# Minibinder design against a Ralstonia DUF159 family protein

The target was a DUF159 family protein from Ralstonia.

Target sequence: MSGDTGVNPVPVDAIYEPCYESGRNVRHKIWIKGQTEFGIAGIWHTWTSPEGGPPRYAFAMLTLNADDHAIFKRMHKPTNPDGSPKEKRGVVMLARDKWDAWLSCRDPEVARIFLSLYPAELMDAEPAPANPKSGQPRTPPPASGDLF

Starting binder: MRIKTIRVRRPLDDDDDSDDIRAAYRKAAEEAFERALAEGGTNPHAFARGTPDEVEVTVRFEVPDDD

Structure prediction before any mutation:
Amino acid sequence: MSGDTGVNPVPVDAIYEPCYESGRNVRHKIWIKGQTEFGIAGIWHTWTSPEGGPPRYAFAMLTLNADDHAIFKRMHKPTNPDGSPKEKRGVVMLARDKWDAWLSCRDPEVARIFLSLYPAELMDAEPAPANPKSGQPRTPPPASGDLF
Amino acid sequence: MRIKTIRVRRPLDDDDDSDDIRAAYRKAAEEAFERALAEGGTNPHAFARGTPDEVEVTVRFEVPDDD
């Protein structure tokens, strides 16, 4: 396969997950305490089709089993569509001080062994139900320097 | 060179599970990057924003200054 592979943090301000802890879906906002921004660990890959044409791009967020993670275990539907219990998964969240180490990894197996779910006691989650579709115009993104 | 931006938004349904939400981010990122590359873009950089009802991936990239 001709192509290139790398890792990145994808900057975000929060993650939104469904939460069925109450017996009904209540979407929850999840973030790192005291941080307005953190990264989601991802792996990207590019390649060119054998027929030519423009380069292709694939991206995957890294997830880990979260059955014992105090916040992520509360999220997701409780069962798969076939009724079996659903494994809980959490995304790998990278505080700002971990971004350089993540960017230096070249081997996803080594990166996965090194990475873990962010400690739940350093995270917050709160209900953030979807707003009704009222037709209100969205505020344009600020003219801030979103770099990278 | 000039700077261009592609934004891809994907709505989230009220019943979307975490797998659906992650797939929405992935598909938005893949679409945005592939469109940038198809325009001859170089040095693409992505960032994402989420809200309770949609995901948005923005890709910033460079293209040549052609007429």

All structures and outcomes described here are unverified predictions from a structural model, not measurements.

## The helix and its flanking loops

Step 1 made D17E+I21V+E30W. The binder's D17 had packed against target H76 and K77 and formed a salt bridge with K86, I21 had touched target R27, and E30 had lain on target Y57 and A58, hydrogen-bonding to the F59 backbone. The predicted effect on affinity was detrimental, and the starting binder remained the working design. No reliable pose emerged to show which swap was responsible.

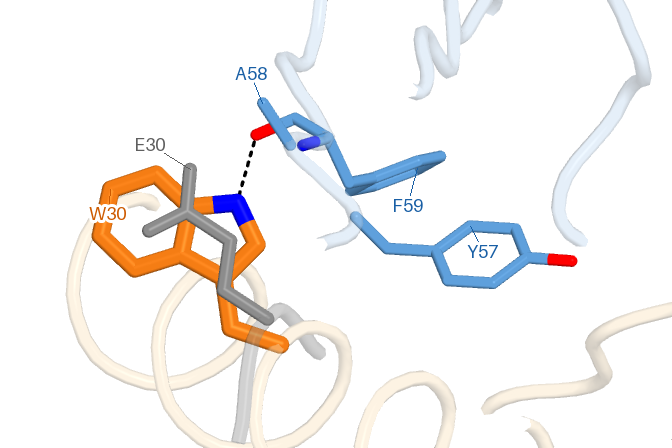
E30W beside target Y57, A58 and F59, with the old side chain gray, the new one orange and target residues blue. Dashes in these pictures mark polar contacts in a single prediction; the text goes by what most predictions agree on, which may be fewer bonds.

Step 2 tried S18R+P52Y. S18 had hydrogen-bonded to target E17 and H76, while P52 had nestled against target Y16 and A128 to A130. Modelled binding was worse than that of the working design. The variant could not be placed with confidence, though either larger side chain may have crowded its site.

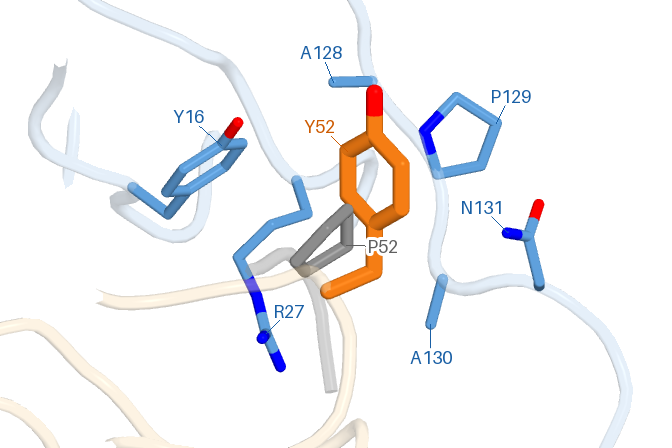
P52Y, laid onto the earlier pose, near target Y16, R27 and A128 to N131.

Step 3 combined L12V+D16E+F33Y+D53A. F33 had rested on target Y57. The others had only grazed the target: L12 at R27, D16 at P18 and R27, and D53 at A130 and N131. The variant was predicted to be about as good a binder as the working design, and was not carried forward. Y33 kept the contact with target Y57 and the other three stayed peripheral, which probably explains the tolerance.

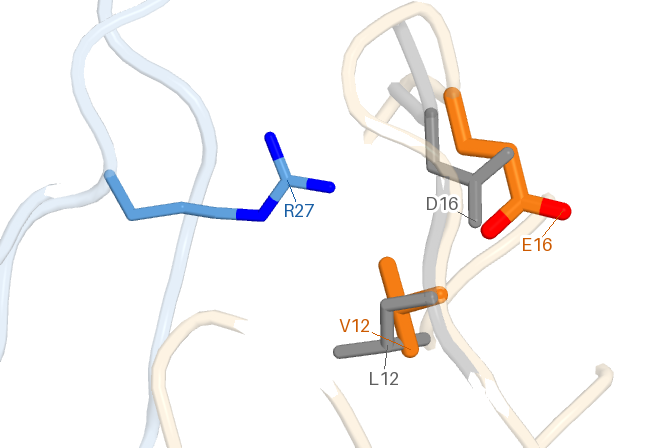
D16E and L12V near target R27.

Step 4 made R26H+E30D. R26 had brushed target F59, and E30 had reached that residue's backbone. The expected effect on affinity was harmful. There was no dependable pose, but aspartate, one carbon shorter than glutamate, may have fallen short of the target strand.

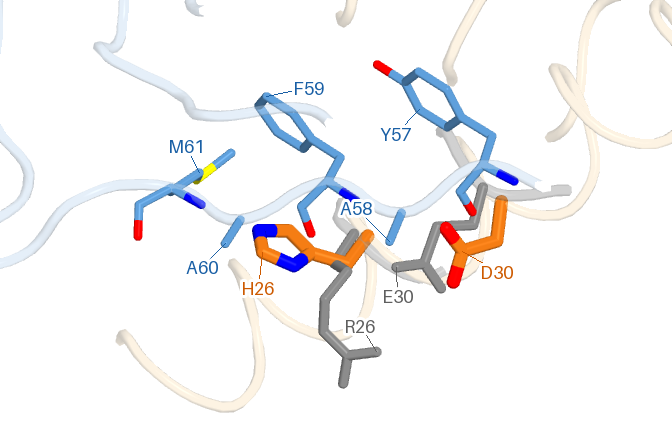
E30D and R26H, laid onto the earlier pose, beside target Y57 to M61.

Step 5 introduced I3T+S18F+R35Y+F47R. S18 had made its hydrogen bonds to target E17 and H76, F47 had packed on target P11, and neither I3 nor R35 had held a steady contact. Computed binding was far better, and this became the working design. F18 packed among target T63, H76, R89, G90 and V91, while R47 kept the P11 contact and added a salt bridge to target E37. Filling a pocket that serine had left largely empty and pairing a new charge could both have helped, although neither was tested alone. The gain came despite lost contacts, including binder D19's salt bridge to target K86.

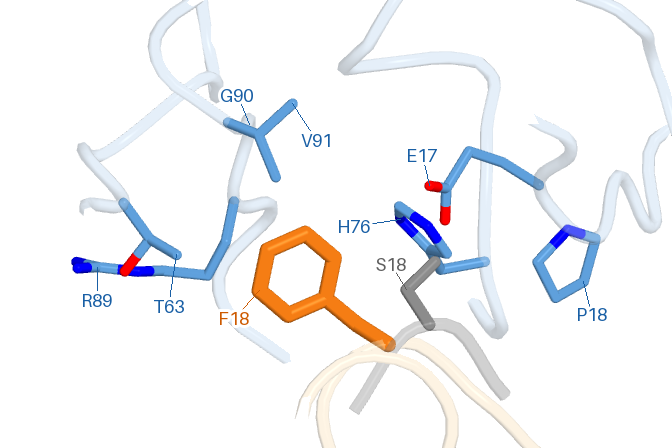
S18F among target E17, T63, H76, R89, G90 and V91.

Step 6 made E30Q+Y35R+D67Q. Only E30, lying along target Y57 to F59, had been in steady contact. The variant was predicted to be the stronger binder and replaced the working design. Q30 hydrogen-bonded to the backbone of target Y57, while the restored R35 and Q67 made no lasting contact. An amide can donate a hydrogen bond to a backbone carbonyl, which a charged carboxylate cannot, so it may have suited this strand better. The other swaps could also have contributed indirectly.

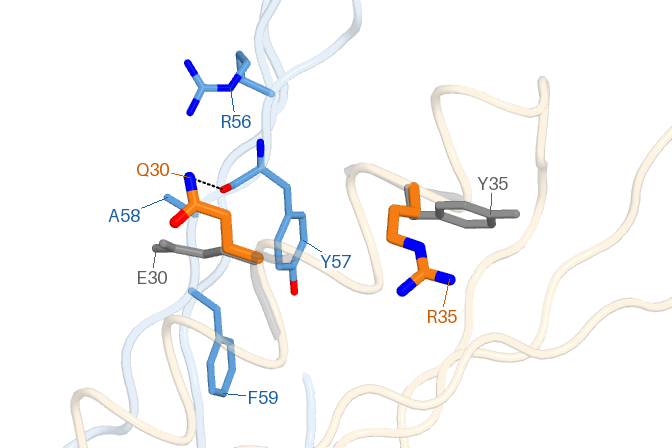
E30Q and Y35R, with target R56 to F59.

Step 7 tried D13N+D17G+I21V+E34K. The binder's D13 had bonded through its backbone to target R27, D17 had engaged target H76, K77 and K86, and I21 had packed on target P18. E34 had formed a salt bridge with target R56 and a hydrogen bond to the Y57 backbone. The predicted effect on affinity was strongly detrimental, so the swaps were dropped. N13 kept its bond, but G17 lost the aspartate's contacts, V21 only skimmed the surface and K34 disengaged. Binder D15's salt bridge to target K77 also went. Removing acids that faced basic target residues was the likely cost.

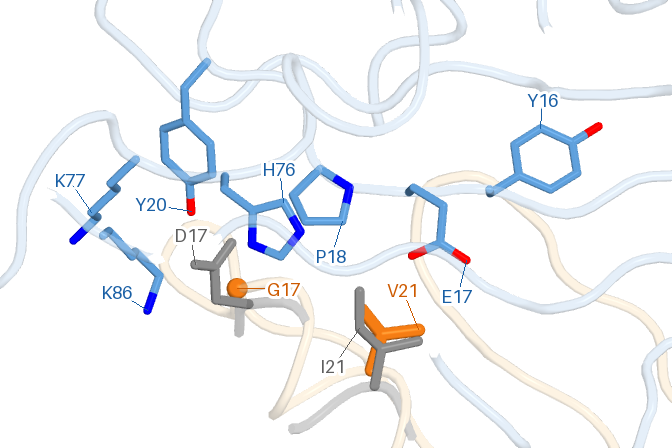
D17G and I21V near target Y16, P18, Y20, H76, K77 and K86.

## The pocket at target H76 and its surroundings

Step 8 made D13E+F18W. The binder's D13 had held its backbone bond to target R27, and F18 had occupied the pocket between target T63, H76 and R89 to V91. Expected binding was much worse than that of the working design. E13 kept the bond, and W18 touched the same pocket residues plus target E17. However, binder D15, R22 and A29 lost contacts with target K77, M61 and F59, respectively. The larger ring may have kept the helix from seating properly.

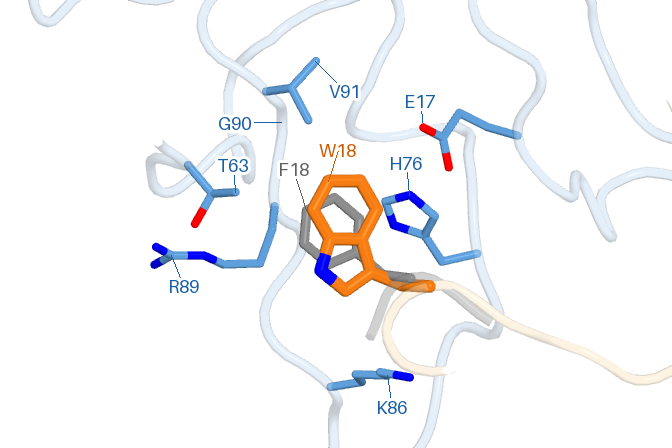
F18W among target E17, T63, H76 and R89 to V91.

Step 9 tried F18Y+P52M. F18 had filled that same pocket, and P52 had packed on target Y16, R27 and A128 to A130. The variant was predicted to be by far the weaker binder, and its pose shifted. Y18 hydrogen-bonded to the backbone of target R89 but left T63, G90 and V91, while M52 packed only on target A128. Binder D15 and D17 also lost their bonds to target K77. The hydroxyl may have drawn the ring out of the pocket, though losing the compact proline could have mattered as much.

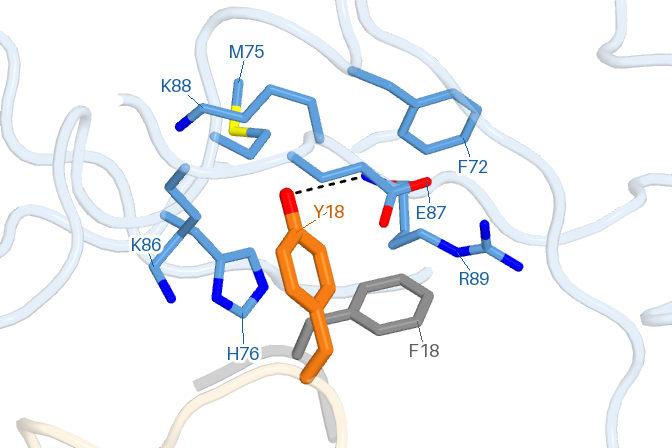
F18Y near target F72, M75, H76 and K86 to R89.

Step 10 made I21T+R22L. I21 had rested on target P18, and R22 had paired with target E17 while packing on M61 and V91. The computed effect on affinity was severely detrimental. T21 traded its packing for a hydrogen bond to target R27, and L22 retained only target M61. New bonds from binder D16 did not compensate. Arginine probably suited this site because its long stem covered nonpolar residues while its tip reached an acid.

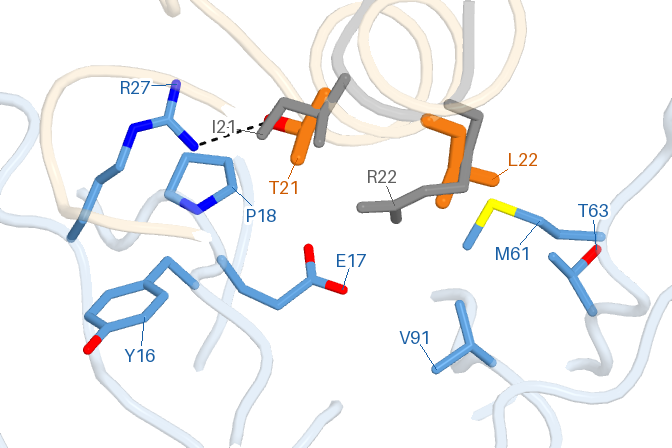
R22L and I21T near target E17, P18, R27, M61 and V91.

## The acidic loop, helix face and edge strand

Step 11 combined D14E+D17F+R47K+A48S. D14 had bonded through its backbone to target N25, D17 had engaged target H76, K77 and K86, R47 had paired with target E37, and A48 had made a backbone-to-backbone bond with target P11. Predicted binding was far below that of the working design. With no trustworthy pose the cause stayed open, although phenylalanine at 17 could not have kept the salt bridge to target K86.

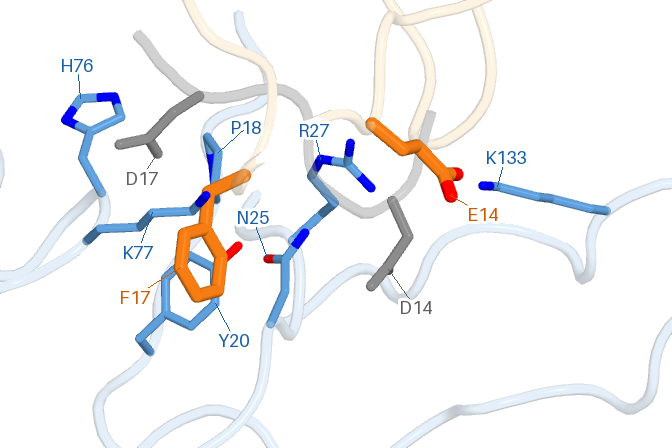
D17F and D14E, laid onto the earlier pose, near target Y20, N25, R27, H76 and K77.

Step 12 made D13Y+I21M+E34K+P52S. The binder's D13 had bonded to target R27, I21 had touched target P18, E34 had gripped target R56 and Y57, and P52 had sat between target Y16 and A128 to A130. The model made this much the weaker binder. The pose moved, putting Y13 on target R138 and M21 on target Y16. K34 again found no steady partner, and S52 kept only its backbone bond to target R27. Losing the proline's packing and placing a positive charge near target R56 probably both hurt.

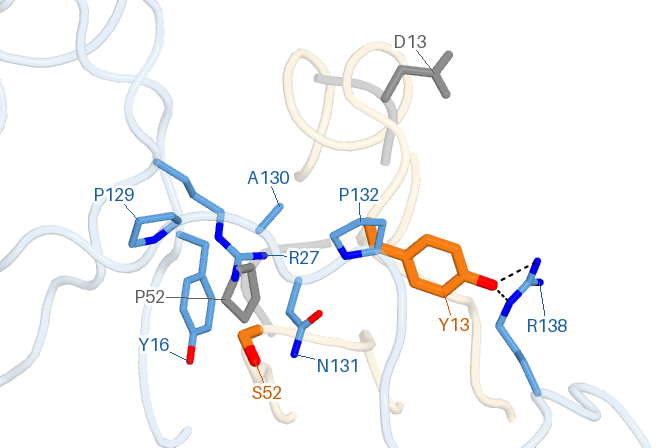
P52S and D13Y near target Y16, R27, P129 to P132 and R138.

Step 13 tried R22E+R26V. R22 had spanned target E17, M61 and V91, whereas R26 had only lightly met target F59. The expected effect on affinity was unfavorable. V26 packed on target F59, but E22 kept only target M61. As with leucine, the salt bridge and V91 contact disappeared, again suggesting that the arginine mattered.

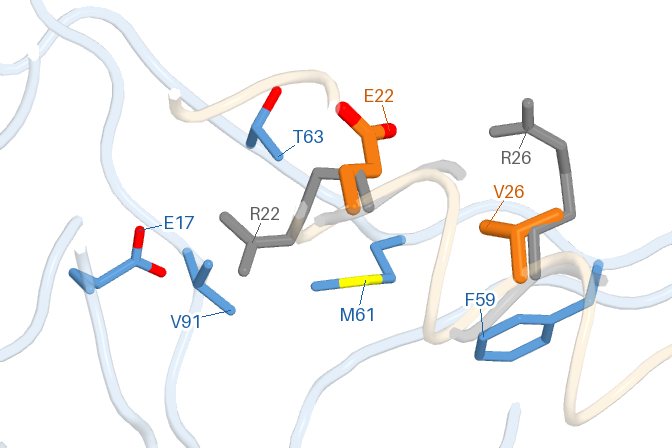
R22E and R26V near target E17, F59, M61, T63 and V91.

Step 14 made E34I+R47E+A48L+T51I. E34 and R47 had formed salt bridges with target R56 and E37, A48 had bonded to the target P11 backbone, and T51 had grazed target Y16. Modelled binding was far worse than that of the working design, and no credible pose was found. Giving up both charge pairs was a plausible cause, but the four swaps could not be separated.

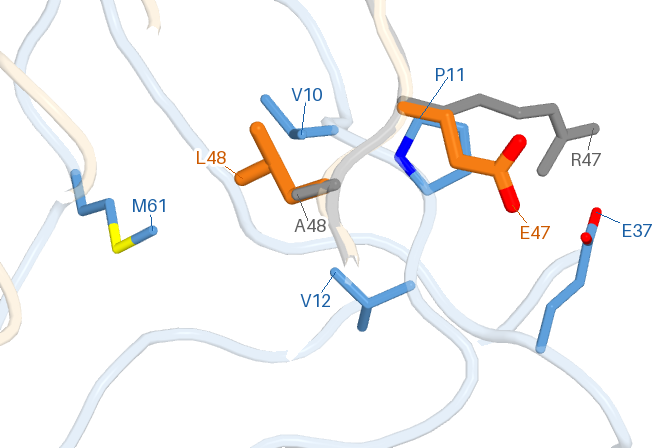
A48L and R47E, laid onto the earlier pose, near target V10, P11, V12 and E37.

Step 15 tried D14G+A29F+Q30E. D14 had bonded to target N25, A29 had packed on target F59, and Q30 had bonded to the target Y57 backbone. The variant was predicted to bind much more weakly than the working design. G14 kept its backbone bond, F29 reached target V10 as well as F59, and E30 returned to the target F59 backbone, all in a shifted pose. A ring where alanine had already touched may have displaced the helix, and losing the amide at 30 may have added to the cost.

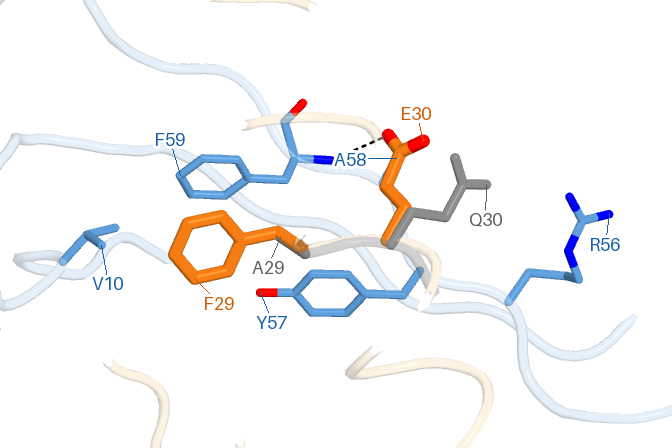
A29F and Q30E near target V10 and R56 to F59.

Step 16 made A48L+R49K. A48 had contributed only its backbone bond to target P11, and R49 had made no steady contact. The predicted effect on affinity was beneficial, and both swaps were kept. L48 preserved the bond and packed on target V10 and V12, while K49 only brushed target V12 and D13. Covering these valines was the likelier source of the gain, which suggests that step 14 suffered from its other swaps.

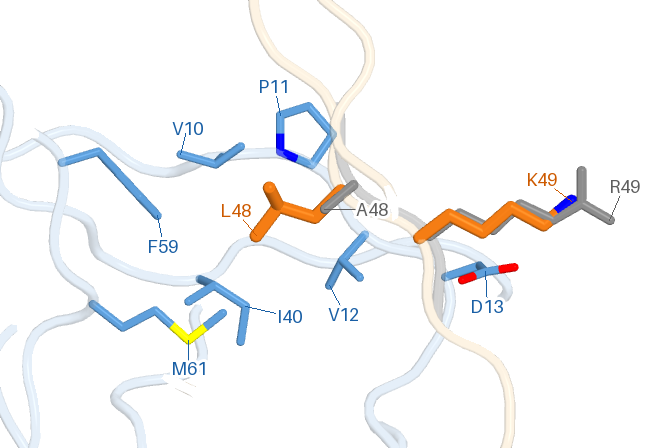
A48L and R49K near target V10 to D13, I40, F59 and M61.

## The interface as a whole

The best design came from step 16 and differed from the start by I3T+S18F+E30Q+F47R+A48L+R49K+D67Q. Its interface was modelled with confidence, and it was predicted to bind far better than the starting binder.

Final binder: MRTKTIRVRRPLDDDDDFDDIRAAYRKAAQEAFERALAEGGTNPHARLKGTPDEVEVTVRFEVPDDQ

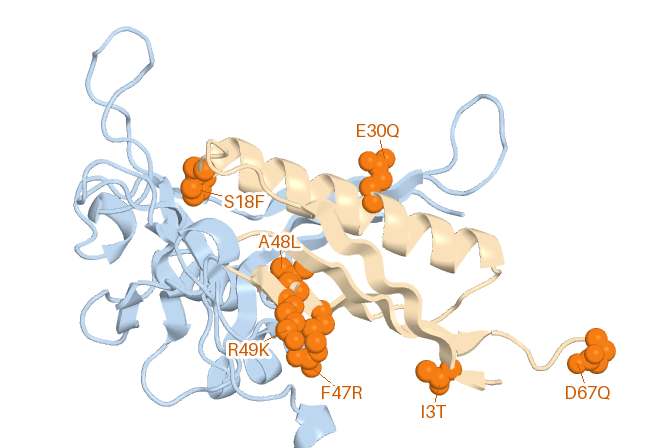
The final complex, with the target pale blue, the binder pale orange and side chains that differ from the start as orange spheres.

Every step changed several residues, so the preferences at single positions are inferences. On the binder's helix, the predictions favored phenylalanine at 18 in the pocket by target H76 and V91, arginine at 22 for target E17 and M61, and isoleucine at 21 on target P18. Further along, they favored a small residue at 29 against target F59, glutamine at 30 for the target Y57 backbone, and glutamate at 34 for target R56. Either phenylalanine or tyrosine served at 33.

Outside the helix, they favored aspartates at binder 15 and 17 facing target K77 and K86, arginine at 47 for target E37, leucine at 48 over target V10 and V12, and proline at 52 between target Y16 and A128. They argued against breaking these charge pairs, replacing the proline, enlarging residue 29, or putting tryptophan or tyrosine at 18.